Interviewer: The target is a sugar 3,4-ketoisomerase QdtA cupin domain-containing protein from Rhodospirillales.

Target sequence: MSGPALITLPEFRDERGALAFAETPGHFPFEVRRVFFMYELPEGGHRGGHAHRTCHQGILCLHGSLDLSVISPWGRASFTLDSPRLALHLPPLSWVDITVRRPDSVCLVLASHAYDPADYVNDRGEFDALIA

Starting minibinder: NELTPEARELFREVFELARKIAREGKEKGIPQQDVQQAYFNIGDAVVKAYPSLAPIAFRQFRKMQDKKEENGGNMELSDEDIEEILQ

Designer: Every structure and outcome here comes from computation, not measurement.

Interviewer: The first round makes G43A and A57L in the binder. Gly43 grazes the target's Trp74, and Ala57 rests against it. How would you characterise binding?

Designer: Greatly impaired, by prediction, with no dependable bound arrangement. Both side chains grow, so either may crowd that tryptophan.

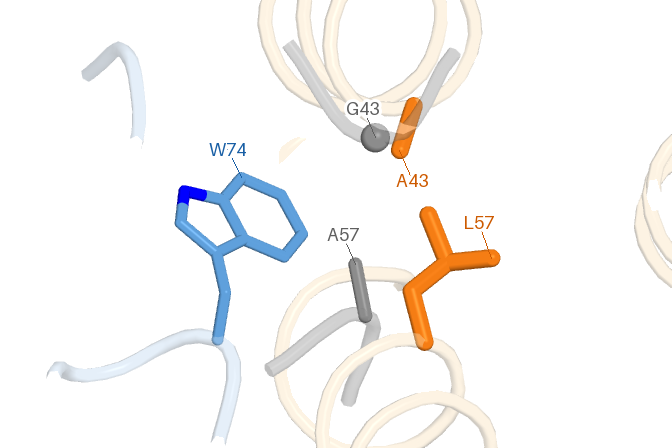
G43A and A57L overlaid on the earlier pose near target Trp74, with old side chains gray, new ones orange and target residues blue. Here and below, any dashes link polar atoms that lie close in one sampled model; the text follows the consensus of the predictions, so the two can differ.

Interviewer: Next are D34Y and F58H. Asp34 brushes target Leu6, while Phe58 meets target Met1, Pro73 and Trp74. Does this variant lose affinity?

Designer: Yes, predicted affinity falls sharply. The binder's placement becomes uncertain, so contacts cannot explain the loss.

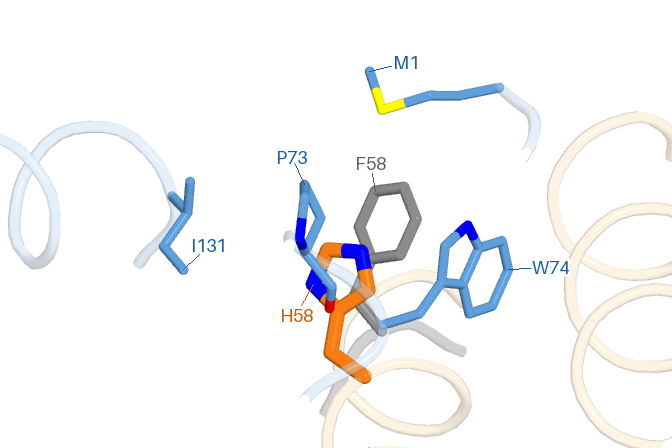
F58H overlaid on the earlier pose near target Pro73 and Trp74.

Interviewer: Gln33 lies against target Leu6 and hydrogen-bonds to the target's Thr80 backbone. Lys68 skims target Arg76. Do Q33I and K68N reduce affinity?

Designer: Yes, greatly, in the prediction, and no reliable complex emerges. Isoleucine cannot make glutamine's side-chain hydrogen bond, which may contribute.

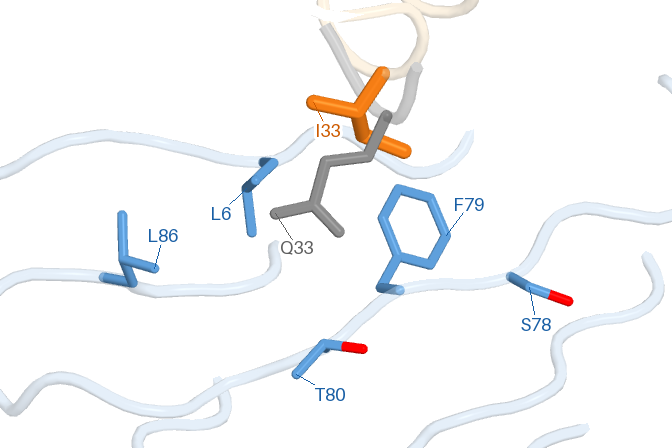
Q33I near target Leu6 and Thr80.

Interviewer: Phe40 sits against target Pro4, Trp74 and Ala77, and Gln65 lightly touches target Trp74, Gly75 and Arg76. What do F40K and Q65D do to complex formation?

Designer: It is predicted to be strongly disfavoured, with no settled pose. Lysine may put a charge where a nonpolar ring belongs, though Q65D could share responsibility.

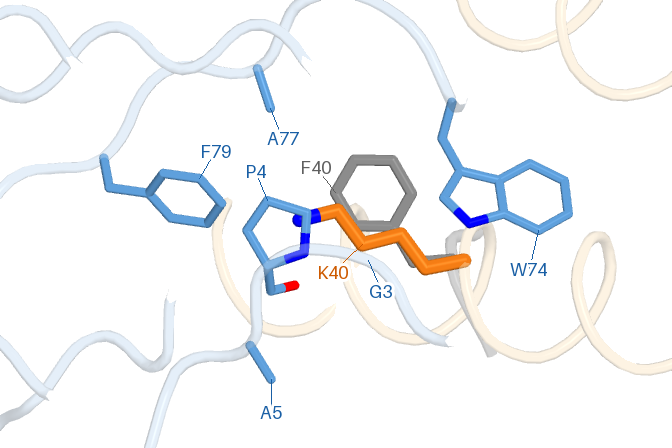
F40K overlaid on the earlier pose near target Pro4, Trp74 and Ala77.

Interviewer: Q33L and A57V revisit the binder's contacts with target Leu6, Thr80 and Trp74. How does binding fare?

Designer: Modelled binding is far weaker, and the pose is unreliable. Either the missing amide at 33 or extra bulk at 57 could be responsible.

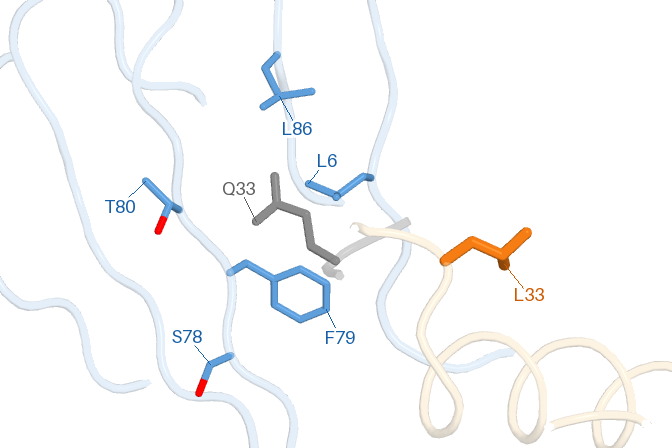
Q33L overlaid on the earlier pose near target Leu6 and Thr80.

Interviewer: Now L10F and D34Q. Leu10, in the binder's first helix, has no lasting target contact, and Asp34 grazes target Leu6. Is affinity lost?

Designer: No, it gains predicted affinity, becoming the best design so far. Phe10 stays off the interface and Gln34 still only grazes Leu6, but binder Glu69 now meets target Arg76. These contacts don't reveal which substitution helps.

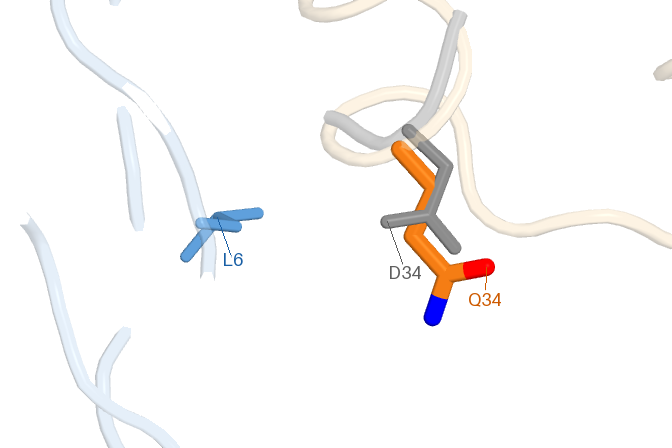
D34Q beside target Leu6.

Interviewer: In that design, Arg62 hydrogen-bonds to the backbone of target Pro73 and Ile131, and Glu69 touches target Arg76. Do R62E and E69F reduce affinity?

Designer: Yes, the computed drop is large, leaving no trustworthy pose. Glutamate cannot donate hydrogen bonds to backbone carbonyls as arginine can, and phenylalanine removes a charge complementary to Arg76. Either could matter.

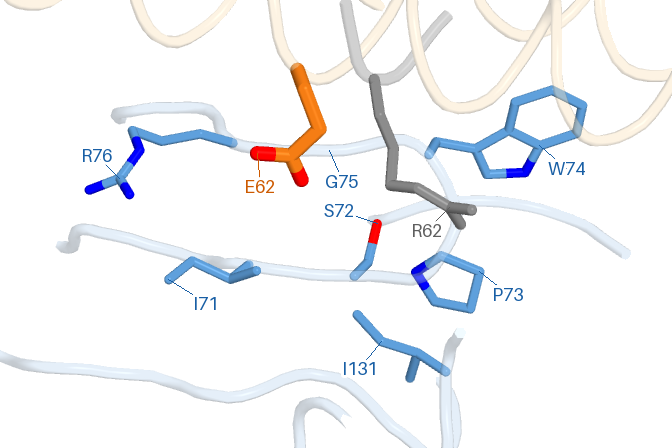
R62E overlaid on the earlier pose near target Pro73 and Ile131.

Interviewer: Phe40 and Phe61 both lean on target Trp74. What do you predict for F40I with F61L?

Designer: Complex formation is expected to be heavily disfavoured, with no clear placement. Both replacements remain hydrophobic, suggesting that ring size or shape matters in at least one position.

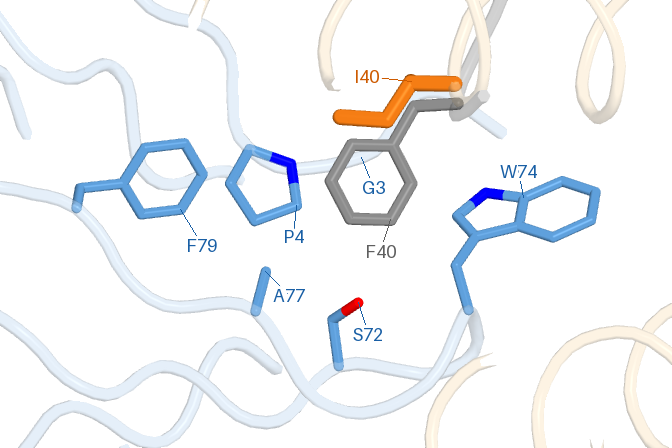
F40I overlaid on the earlier pose near target Pro4, Trp74 and Ala77.

Interviewer: K68I comes alone. Lys68 currently hydrogen-bonds to the backbone of target Arg76. How would you describe binding?

Designer: Improved, by prediction, so we keep it. Ile68 makes no persistent target contact, and binder Asp44 loses a hydrogen bond to target Met1. However, binder Ala57 regains contact with target Trp74, and binder Glu69 forms a salt bridge with Arg76. Removing a neighbouring positive charge may free Glu69 for that pairing.

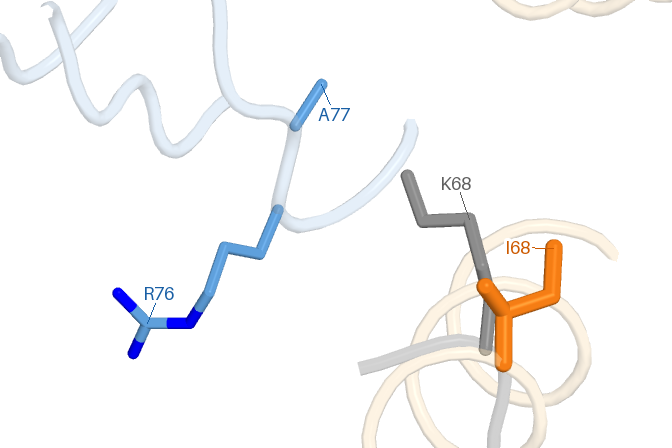
K68I near target Arg76 and Ala77.

Interviewer: Phe58 rests on target Pro73 and Trp74, and Gln65 on target Gly75. Does a variant with F58R and Q65W lose affinity?

Designer: Yes, much of its predicted affinity goes, along with any convincing pose. A charged chain may cover those rings poorly, or tryptophan may be too bulky at 65.

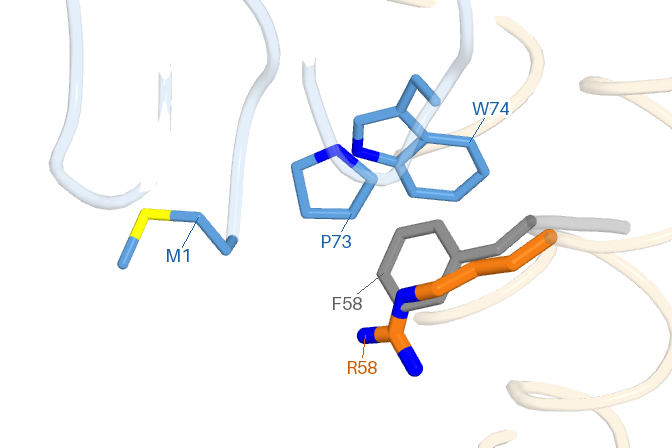
F58R near target Pro73 and Trp74.

Interviewer: Gln33 and Gln37, on the binder's second helix, hydrogen-bond to the backbone of target Thr80 and Leu6, respectively. Do Q33I and Q37N reduce affinity?

Designer: Yes, substantially, in the model. Ile33 keeps touching target Leu6 and Phe79 but loses the Thr80 bond, while Asn37 preserves its bond to Leu6. Binder Asp44 gains contact with target Met1, and binder Ala57 leaves target Trp74. The missing hydrogen bond is a plausible cause, though not isolated.

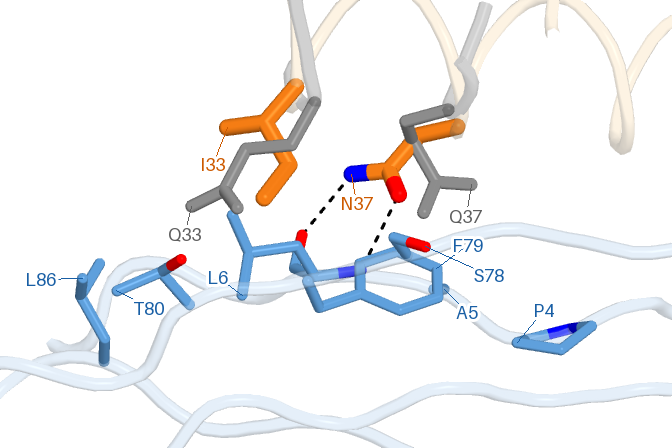
Q33I and Q37N near target Ala5, Leu6, Phe79 and Thr80.

Interviewer: Gln36 touches target Ala77 and Phe79, and Phe58 covers target Pro73 and Trp74. How do Q36N and F58K affect complex formation?

Designer: It is predicted to be much less favourable, with the pose unresolved. Asparagine may fall short, or lysine may be a poor substitute for a ring.

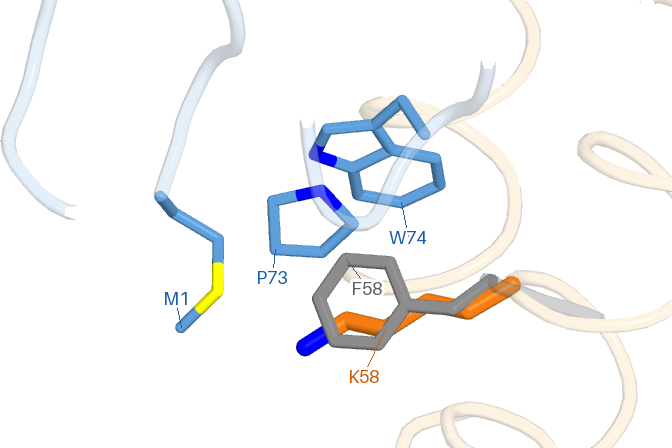
F58K near target Pro73 and Trp74.

Interviewer: Next come F40Y, F58K, F61I and E69D. The three phenylalanines contact target Trp74, and Glu69 pairs with target Arg76. What happens to binding?

Designer: Computed binding is severely impaired, without a credible pose. Disturbing so much around Trp74 probably hurts, but no single substitution can be blamed.

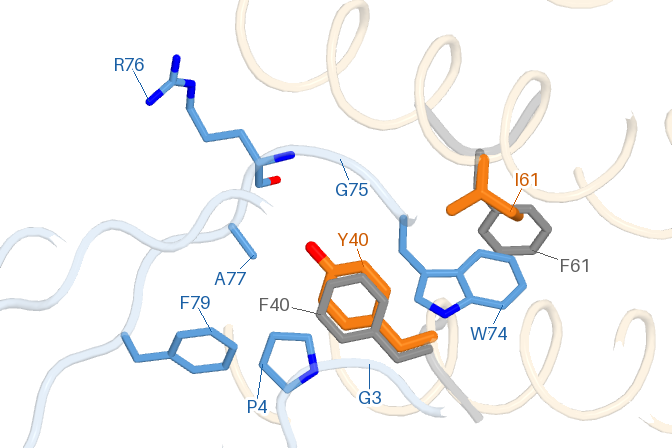
F40Y and F61I overlaid on the earlier pose near target Pro4, Trp74 and Ala77.

Interviewer: Then Q33W, Q37D, F58I and R62V. Gln33, Gln37 and Arg62 hydrogen-bond to the target's backbone, and Phe58 lies on target Pro73 and Trp74. Is affinity lost?

Designer: Yes, the predicted loss is large, and the binder finds no definite position. Replacing several hydrogen-bonding anchors together is a likely reason.

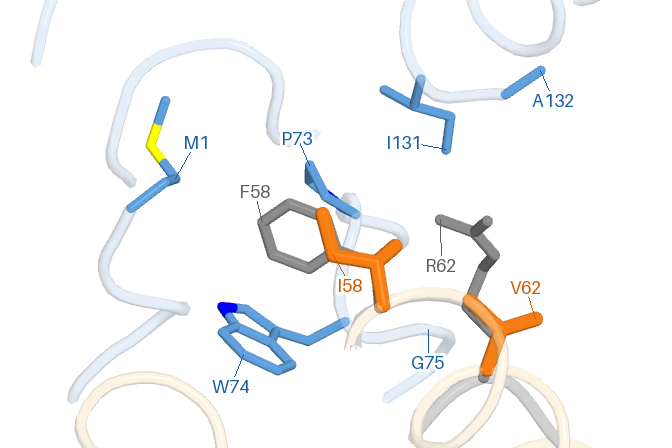
R62V and F58I overlaid on the earlier pose near target Pro73, Trp74 and Ile131.

Interviewer: Gln34 just reaches target Leu6, and Gln65 touches target Gly75. Do Q34Y and Q65T reduce affinity?

Designer: No, they raise predicted affinity, and both carry forward. Tyr34 settles against Leu6, while Thr65 contacts Gly75 and hydrogen-bonds to the backbone of target Arg76. Binder Gln36 gains a hydrogen bond to the target's Ser78 backbone, and binder Asp66 a salt bridge with Arg76. Both nonpolar contact and polar pairing may contribute. Tyr34 also appeared in the second round, so that loss may have depended on its context.

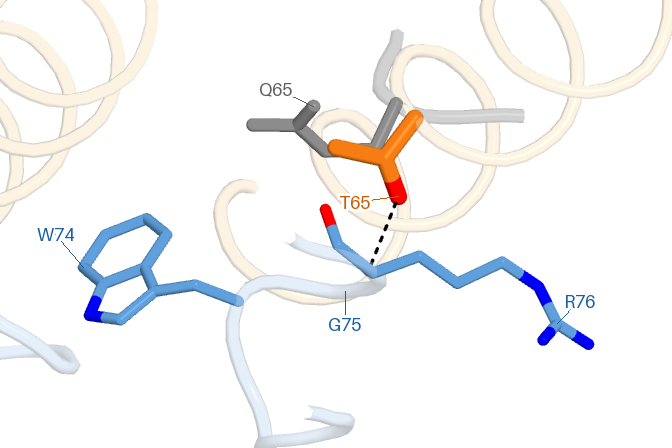
Q65T near target Gly75 and Arg76.

Interviewer: Now Y39F, A49K, A54K and F58H. Of the old residues, only Phe58 consistently touches the target, at Pro73 and Trp74. What is the outlook for complex formation?

Designer: It is predicted to be favoured, making this the best design so far. His58 keeps both contacts, presumably because it too is a flat ring. The other three stay off the interface, and binder Phe40 loses contact with target Pro4. The contacts don't explain the gain, but histidine, present in the second round's loss, is tolerated here.

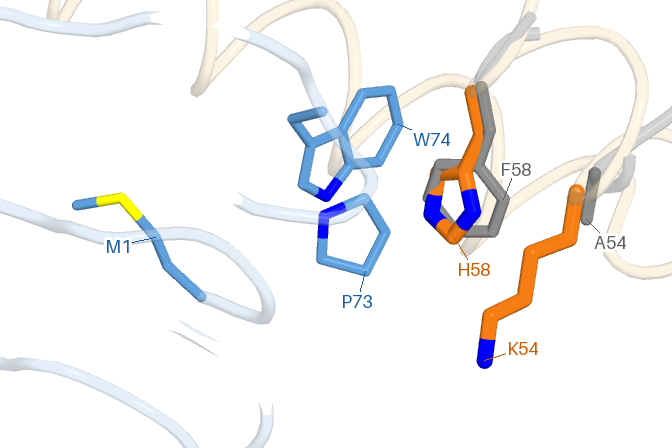
F58H and A54K with target Pro73 and Trp74.

Interviewer: T65Q and I68K restore two starting residues. Thr65 touches target Gly75 and bonds to target Arg76's backbone, while Ile68 has no stable target contact. How does binding respond?

Designer: It is predicted to be impaired, so neither stays. Gln65 retains only Gly75, and Lys68 skims target Arg76 and Ala77. Binder Phe40 regains target Pro4, but binder Arg62 leaves Gly75, and the Gln36 hydrogen bond and Asp66 salt bridge disappear. This suggests that Thr65, Ile68 or both support the polar network around Arg76.

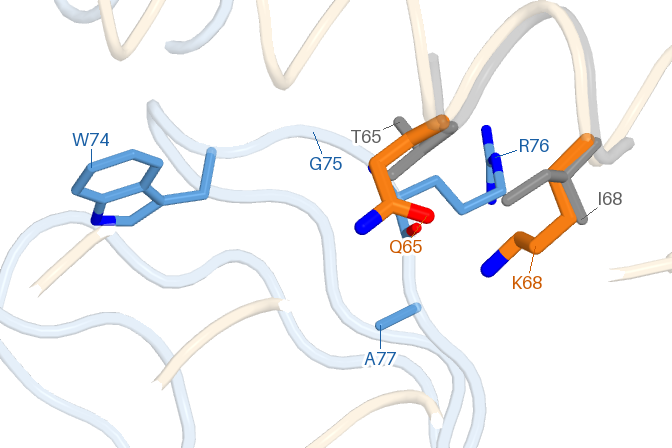
T65Q and I68K near target Gly75, Arg76 and Ala77.

Interviewer: Which design is best overall?

Designer: The one carrying L10F, D34Y, Y39F, A49K, A54K, F58H, Q65T and K68I. Its predicted binding is far better than the start's, with a confidently modelled interface.

Final sequence: NELTPEAREFFREVFELARKIAREGKEKGIPQQYVQQAFFNIGDAVVKKYPSLKPIAHRQFRKMTDKIEENGGNMELSDEDIEEILQ

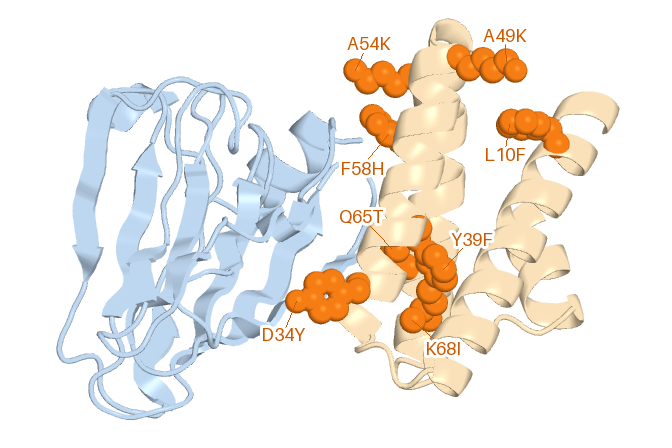
The final complex, with target pale blue, binder pale orange and side chains differing from the start as orange spheres.

Interviewer: What does this target want from a binder?

Designer: The predictions favour a snug enclosure of target Trp74, with binder Phe40 and Phe61, a flat ring at 58, Val47 and a small Ala57. They favour hydrogen bonds to the target's backbone from binder Gln33, Gln36, Gln37, Arg62 and Thr65. Binder Tyr34 suits target Leu6, while acidic residues at 66 and 69 complement target Arg76, with isoleucine preferred over lysine at 68.

They argue against hydrophobic replacements at 33, bulk at 57, long positive chains at 58, and replacing Phe40, Phe61 or Arg62. Those warnings all come from combined substitutions, so each individual preference remains an inference.